# Fitting a helical minibinder to a bacterial cytoplasmic protein

Target sequence: MVGVLKLGLILAENHSLKGKRGVLKSIQARVSNQFNVSVAECGDQELWQSAVLGFSAIGSSRQVVEATLREIVEFVDGLGLAQVNDSDIEFFYC

Starting binder sequence: SLEADIERFRRELARVRASFERHRALVAGGDAESRQRFADVGEALEIAKALEPKVRTQEDIAILNSLLASIAKVLSRVVAEVRRKRAAQ

Co-folded model of the target and the binder:
């Protein structure tokens, strides 16, 4: 089964798209180093102070996949690089 | 363009599926954990294939590319672990 986390981020102190890309690259690198997931920017691309990141995880049980994705939310929040504003997890099965 | 991105996804999906099929016999000889992780990869490949016709936006295809990257990463790790365990026998 597959789980997709969409994580809404606020970068209240950011004043450019270049600055936004730097913050997002740092978050993506740190998540990829700690977790067996891949990350994509999937919303608010034109906004300087808002982003949506998508994280995809696979596994055999919803409980394990959900636990991984929720741990990612806590990890990103703990980095202090952006304010976590919203999170949504969707599950897909064969 | 969105069309070009979808075609790139299809090519990468085919490449990862081909790798999955090539390693089926190797992993079948592995332990139960490796076989289950490999089955999870196969299921995730079917899910990715089923989601592709639902793509409408650049954000949708970005999510699918992310999913495929995760699938490929897990596949590579399962195969490497099975080979490592066989080499230790």
């Amino acid at each position: 089964m597959v789980g997709v986390l969409k994580l809404g981020l606020i970068l209240a102190e950011n004043h450019s798209l270049k600055g936004k890309r730097g913050v997002l690259k740092s978050i993506q690198a740190r998540v990829s180093n700690q977790f067996n997931v891949s990350v994509a920017e999937c919303g608010d691309q034109e906004l300087w102070q808002s982003a949506v990141l998508g994280f995809s995880a696979i596994g055999s049980s919803r409980q394990v996949v959900e636990a991984t994705l929720r741990e990612i939310v806590e990890f990103v929040d703990g980095l202090g690089l952006a304010q976590v504003n919203d999170s949504d997890i969707e599950f897909f099965y064969c | 363009s969105l069309e070009a991105d979808i075609e790139r996804f299809r090519r990468e999906l085919a490449r990862v599926r081909a790798s999955f099929e090539r390693h089926r016999a190797l992993v079948a000889g592995g332990d139960a954990e490796s076989r289950q992780r490999f089955a999870d990869v196969g299921e995730a490949l079917e899910i990715a294939k089923a989601l592709e016709p639902k793509v409408r936006t650049q954000e949708d295809i970005a999510i699918l590319n992310s999913l495929l990257a995760s699938i490929a990463k897990v596949l590579s790790r399962v195969v490497a672990e099975v080979r490592r365990k066989r080499a230790a026998q």

The target was a bacterial cytoplasmic protein, and the site was a face of its β-strands with the adjoining loops. It combined hydrophobic side chains (target V2, V4, I58 and F92) with polar ones (target N36, S38 and S56) and accessible backbone groups. The 89-residue binder lay against it with its second and third helices. All structures and binding changes described here were computed by a model, and none was measured.

Each mutant was made from the best design so far and compared with it. Target residues are labelled as such, and all others belong to the binder.

## 1. V41M and A44Y

Given V41M and A44Y, the model expected greatly diminished binding. Both positions lay in helix 2, where A44 rested against target I58 and V41 only grazed it. The mutant could not be placed reliably on the target, so its contacts were unknown. The larger side chains may have crowded a close approach to target I58, but this pair did not separate their effects. Neither was kept.

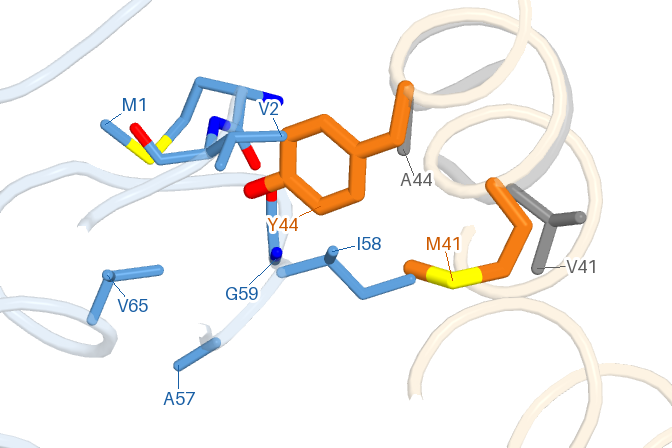
V41M and A44Y overlaid on the earlier pose near target I58 and G59, with old side chains in gray, new ones in orange and target residues in blue. Dashes in these pictures mark polar contacts in a single prediction; some don't hold up in repeat predictions, and the text doesn't count them.

## 2. I47M and I63V

The I47M and I63V mutant was predicted to lose much of its affinity. I47 in helix 2 had nestled among target M1, V2, F92, Y93 and C94, where the two ends of the target chain met. I63 in helix 3 had touched target V4, C42 and G54.

No dependable bound structure emerged, and the pair was dropped. Methionine is more flexible than isoleucine and valine is shorter, so either could have loosened the fit despite remaining hydrophobic.

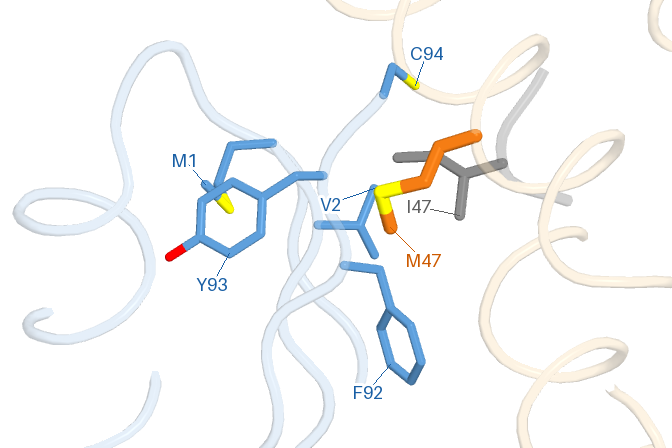
I47M among target M1, V2, F92, Y93 and C94.

## 3. E59L

For E59L, the computed consequence for complex formation was a large loss. E59 in helix 3 had lain against target C42, whereas the leucine mutant had no well-defined binding mode. That contact hardly explained so large an effect, although removing a negative charge near target K6 may have contributed. The glutamate stayed.

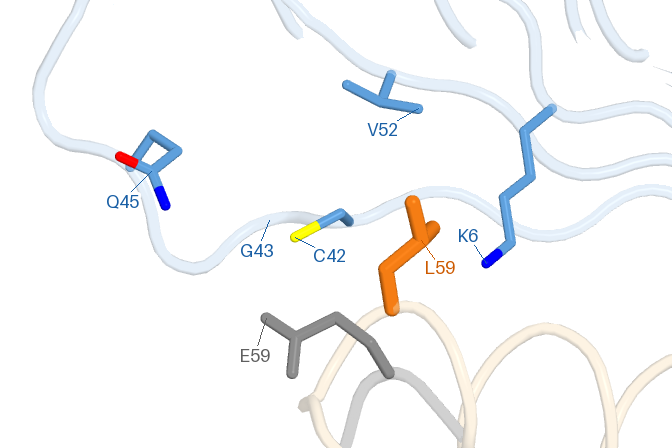
E59L beside target K6, C42 and V52.

## 4. I47L and A62M

With I47L and A62M, predicted affinity sank far below that of the best design so far. I47 had occupied the patch around target V2 and F92, while A62 in helix 3 had only brushed target A40 and E41. The new contacts could not be established. Leucine branches at a different carbon from isoleucine and may have matched the patch poorly, or methionine may have lacked room at position 62. Both were discarded.

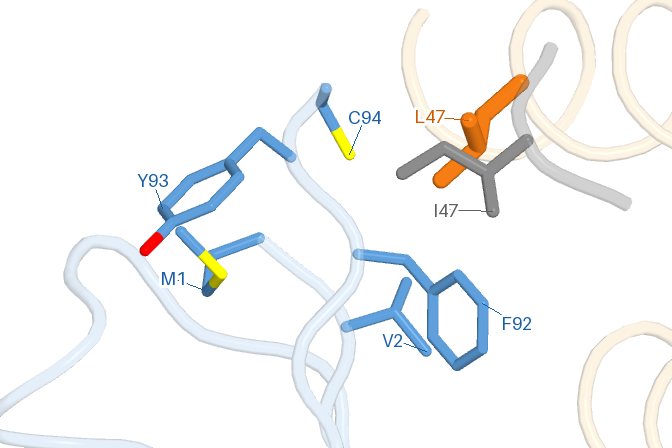
I47L with target M1, V2 and F92 through C94.

## 5. I47Y and S70N

Under I47Y and S70N, the modelled interface became much weaker. S70 in helix 3 had hydrogen-bonded to the backbone of target S38 and S56 and to the side chain of target S38. With no trustworthy pose for the mutant, the cause remained open. Asparagine might have disturbed those bonds, but a bulky tyrosine in the patch that held I47 could also have accounted for the loss. The starting design remained the best so far.

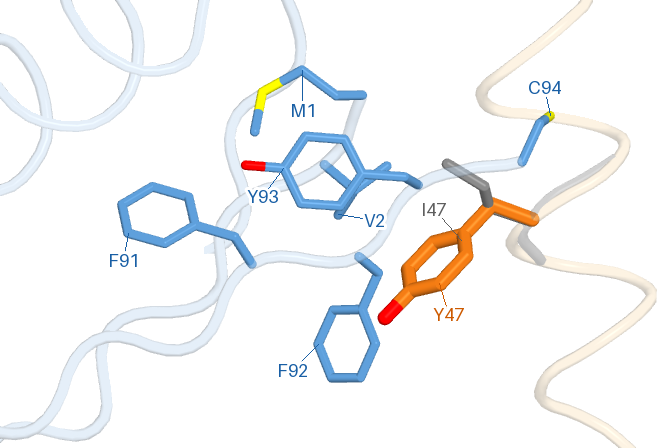
I47Y superimposed on the earlier pose beside target M1, V2, F92 and Y93.

## 6. V41M

Binding was evaluated for V41M alone, which severely hurt it in the model. Valine had made only marginal contact with target I58, yet methionine left the complex without a reliable arrangement. V41M was therefore sufficient for a loss like that of the first mutant, leaving the effect of A44Y unknown. The contacts did not reveal why, though the longer side chain may have disturbed the seating of helix 2. Valine was retained.

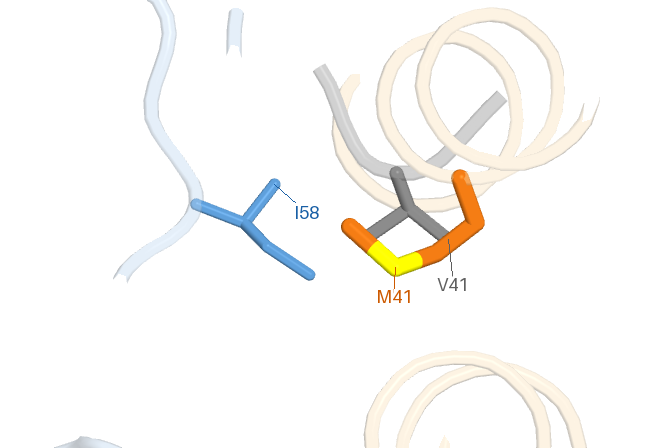
V41M next to target I58.

## 7. D40Y and A44G

Given D40Y and A44G, the model expected far poorer binding. D40 in helix 2 had touched target G59 and S60 and hydrogen-bonded to the latter's backbone, while A44 had met target I58. No convincing complex was found, and neither substitution was kept. Tyrosine may have been unable to reproduce the compact polar contact of aspartate. Glycine, for its part, removed a packing methyl group and tends to destabilize helices.

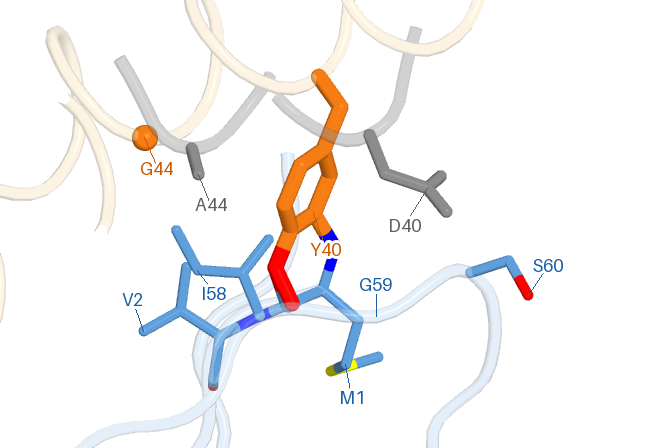
D40Y and A44G facing target I58, G59 and S60.

## 8. L51G

The L51G mutant was predicted to lose affinity, clearly but less drastically than the preceding mutants. L51 in helix 2 had leaned on the ring of target F92. The mutant's placement was uncertain, but glycine had no side chain to offer that ring. Lost hydrophobic contact and a more flexible helix were both plausible causes, and leucine stayed.

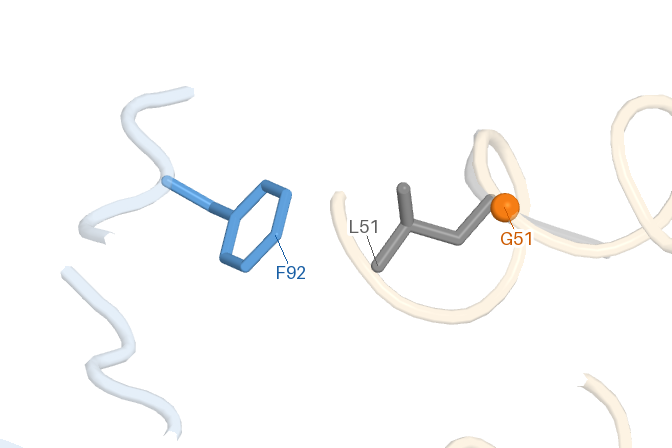
L51G opposite target F92.

## 9. E46N

For E46N, the predicted result was a large loss in complex formation. E46 in helix 2 had contacted target C94, the last residue of that chain, and no new contacts could be assigned with confidence. Asparagine is shorter, uncharged and less favorable in helices than glutamate, but the old contact alone did not show which difference mattered. The substitution was rejected.

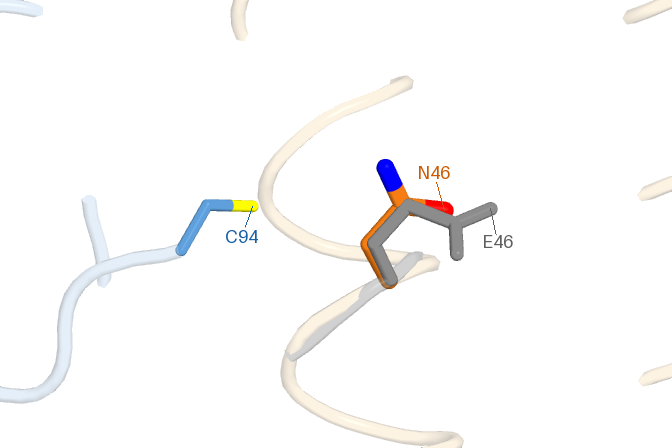
E46N overlaid on the earlier pose next to target C94.

## 10. I47F and I71V

With I47F and I71V, expected affinity fell well below that of the best design so far. I71 in helix 3 had only skimmed target I58, whereas I47 had been closely surrounded by the target's chain ends. The model found no secure pose, and the starting design stood.

An aromatic ring may have been too large for that patch. Mutants carrying methionine, leucine, tyrosine or phenylalanine at position 47 had all fared badly, suggesting a preference for the shape of isoleucine, although each also carried a second substitution.

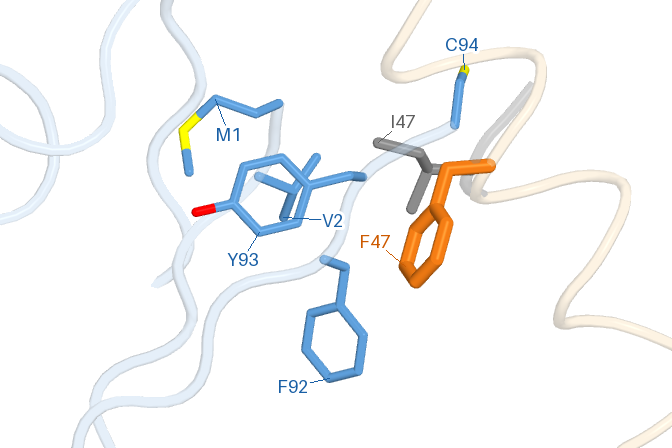
I47F laid onto the earlier pose among target M1, V2, F92, Y93 and C94.

## 11. S70Q

Under S70Q, the predicted interface became much stronger. Like serine, glutamine hydrogen-bonded to the backbone and side chain of target S38. It gave up the bond to the backbone of target S56, but reached both the backbone and side chain of target N36 and lay against target V37. Its own backbone also bonded to target S38.

Glutamine's longer reach, with an amide able to donate and accept hydrogen bonds, probably suited this polar stretch. S70Q was carried forward in the new best design so far.

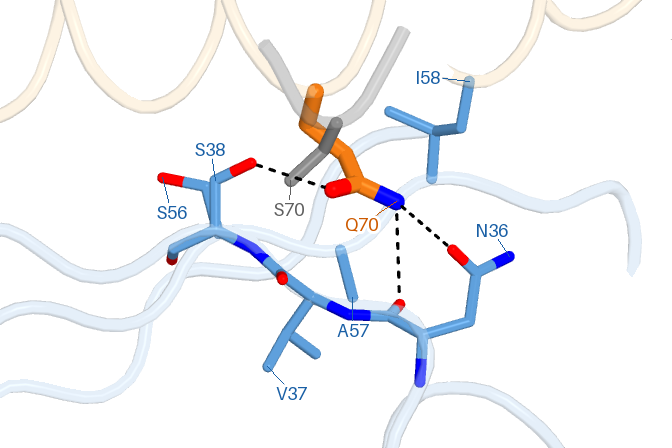
S70Q alongside target N36, V37, S38 and S56.

## 12. A69Y

Binding was next evaluated for A69Y, which was predicted to help. Alanine at this helix 3 position had scarcely touched target S38, and the same was true of tyrosine. Nearby, S66 lost its hydrogen bond to target S56. The contacts thus offered no explanation for the gain. A69Y joined S70Q in the best design so far.

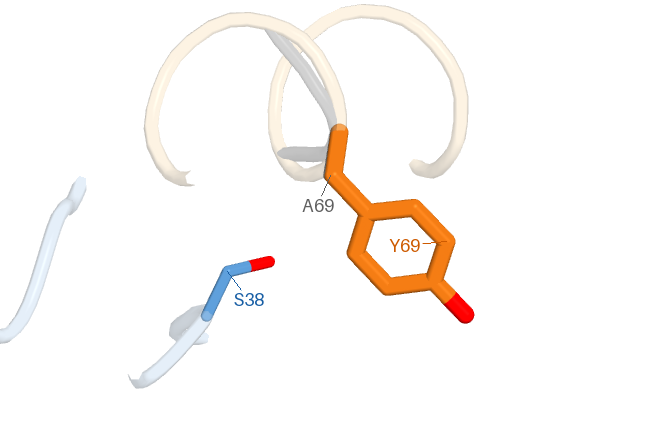
A69Y near target S38.

## 13. L67I

Given L67I, the model expected improved binding. Leucine in helix 3 had contacted target V2 and S56, whereas isoleucine met target V2 and V4, a more uniformly hydrophobic setting. Elsewhere, S66 regained its bond to target S56, Q70 settled against target S38, and I63 lost contact with target G54.

The altered branching may have matched the target's valines better while slightly reseating the helix. L67I was kept with A69Y and S70Q.

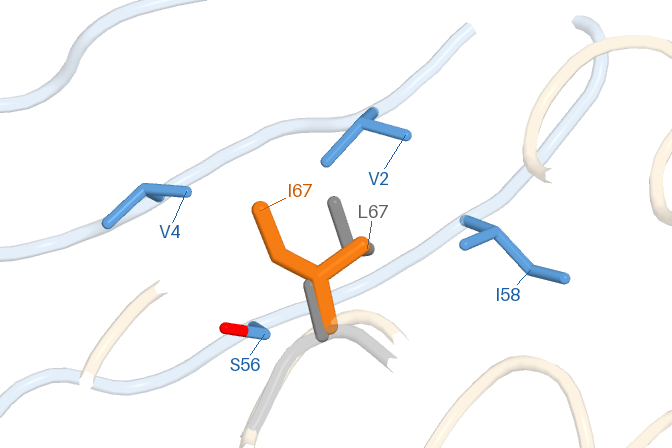
L67I facing target V2, V4, S56 and I58.

## 14. A62M and I63S

The A62M and I63S mutant was predicted to suffer a large drop in affinity. I63 had been seated against target V4, K6 and C42, while A62 lay at the fringe of target A40, E41 and C42. The mutant yielded no credible binding geometry and was set aside.

A small, polar serine probably could not replace the packing of isoleucine. However, A62M had also appeared in the heavily weakened fourth mutant, so it could have contributed to both losses.

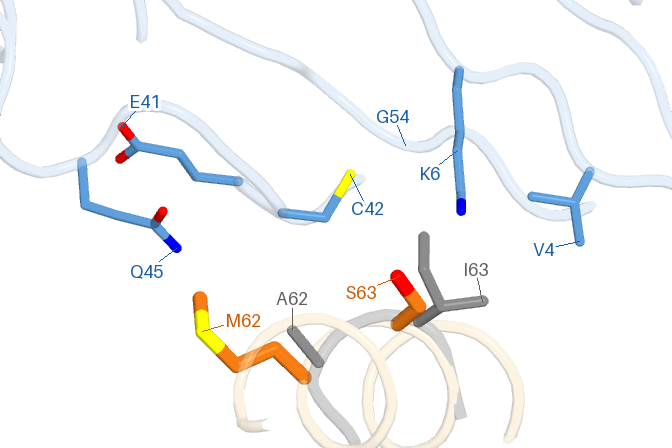
A62M and I63S superimposed on the earlier pose near target V4, K6, E41 and C42.

## 15. S66V and Y69A

For S66V with Y69A, the computed consequence was a gain in binding. S66 in helix 3 had hydrogen-bonded to target S56 and the backbone of target S38. Valine exchanged those bonds for packing across target S38, V39, A40, F55 and S56. Position 69, alanine once more, still only grazed target S38. Meanwhile, E59 gained contact and a salt bridge with target K6, A62 met target C42, and V74 drew away from target I58.

The contacts pointed to valine, which may have filled this space better than serine, although it was not tested alone. Both substitutions were carried forward.

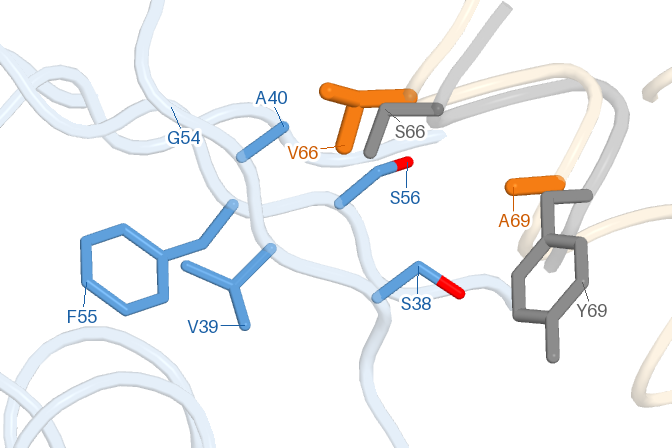
S66V and Y69A with target S38, V39, A40, F55 and S56.

## 16. E59F and Q70F

With E59F and Q70F, modelled affinity dropped far below that of the best design so far. F59 touched target K6, C42 and V52 but could not form the salt bridge. F70 spread over target N36 through S38 and target S56 through I58. It retained the bond from its own backbone to target S38, but all of glutamine's side-chain hydrogen bonds were gone. E43 also lost its bond to the backbone of target M1, and V74 replaced I71 against target I58.

Broader packing apparently did not compensate for the missing polar interactions, though the loss could not be apportioned between the substitutions. Neither was kept.

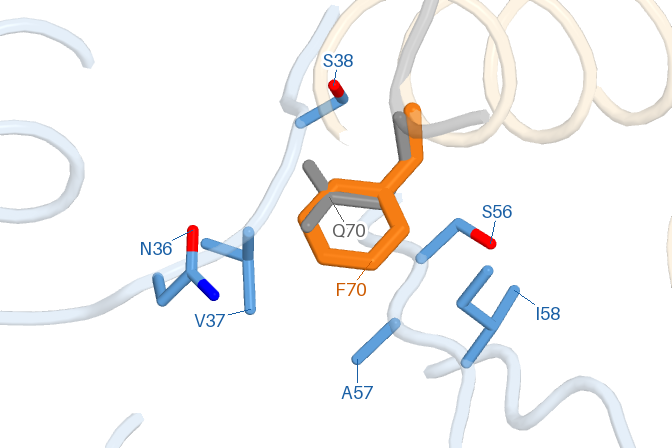
Q70F among target N36, V37, S38, S56, A57 and I58.

## 17. R77Q

Under R77Q, the predicted interface became neither appreciably stronger nor weaker. Arginine and glutamine at this helix 3 position both hydrogen-bonded to target N36, suggesting that a neutral polar side chain could serve as well as a charged one. With no clear gain, R77 was retained.

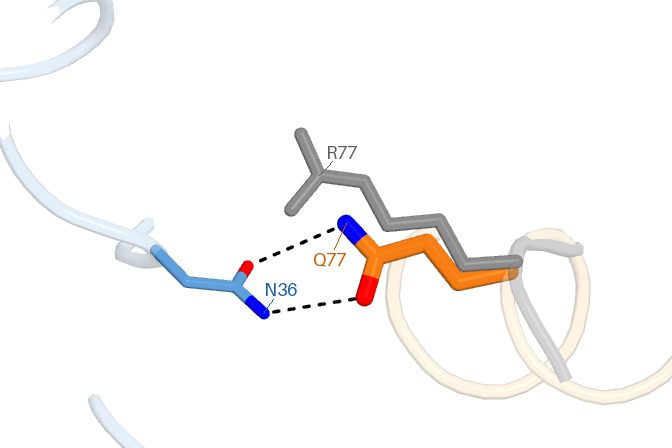
R77Q beside target N36.

## The final design and the target's preferences

The best design overall was mutant 15, which differed from the start by S66V, L67I and S70Q. Its predicted binding was far better than that of the start, and its interface was modelled with confidence.

Final binder sequence: SLEADIERFRRELARVRASFERHRALVAGGDAESRQRFADVGEALEIAKALEPKVRTQEDIAILNVILAQIAKVLSRVVAEVRRKRAAQ

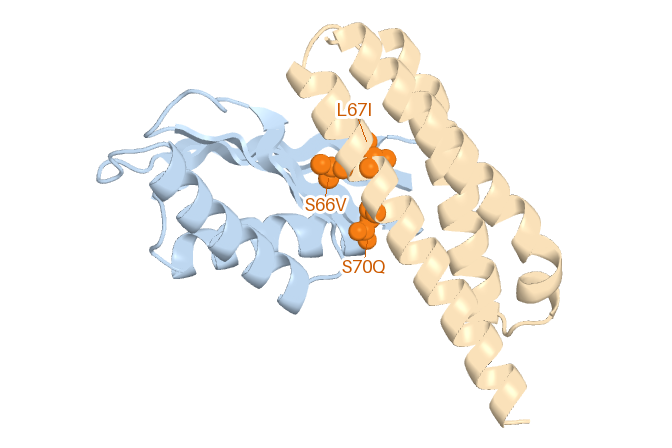
The final complex, with the target in pale blue, the binder in pale orange and the side chains of S66V, L67I and S70Q as orange spheres.

Along helix 3, the predictions favored compact, branched hydrophobic side chains flanked by polar ones. I63, V66 and I67 covered the strand face around target V2, V4, A40 and C42. On one side, Q70 gave the largest improvement, with an amide that reached target N36 and S38. K73 bonded to the backbone of target V37, and either arginine or glutamine served at position 77. On the other side, the model favored the acidic E59 opposite target K6.

Along helix 2, the predictions favored the original residues over every alternative tried. I47 and L51 supplied aliphatic packing around target F92, and the small A44 lay against target I58. D40 and E43 bonded to the target backbone, while E46 met target C94.

The model argued directly against V41M, E46N, L51G and E59L, each tested alone. Less decisively, paired substitutions argued against reshaping I47, shortening I63, enlarging A62, replacing D40 or A44, and trading Q70 for an aromatic ring. Overall, the predictions favored a close aliphatic fit over the strands, with hydrogen bonds and complementary charge preserved around it.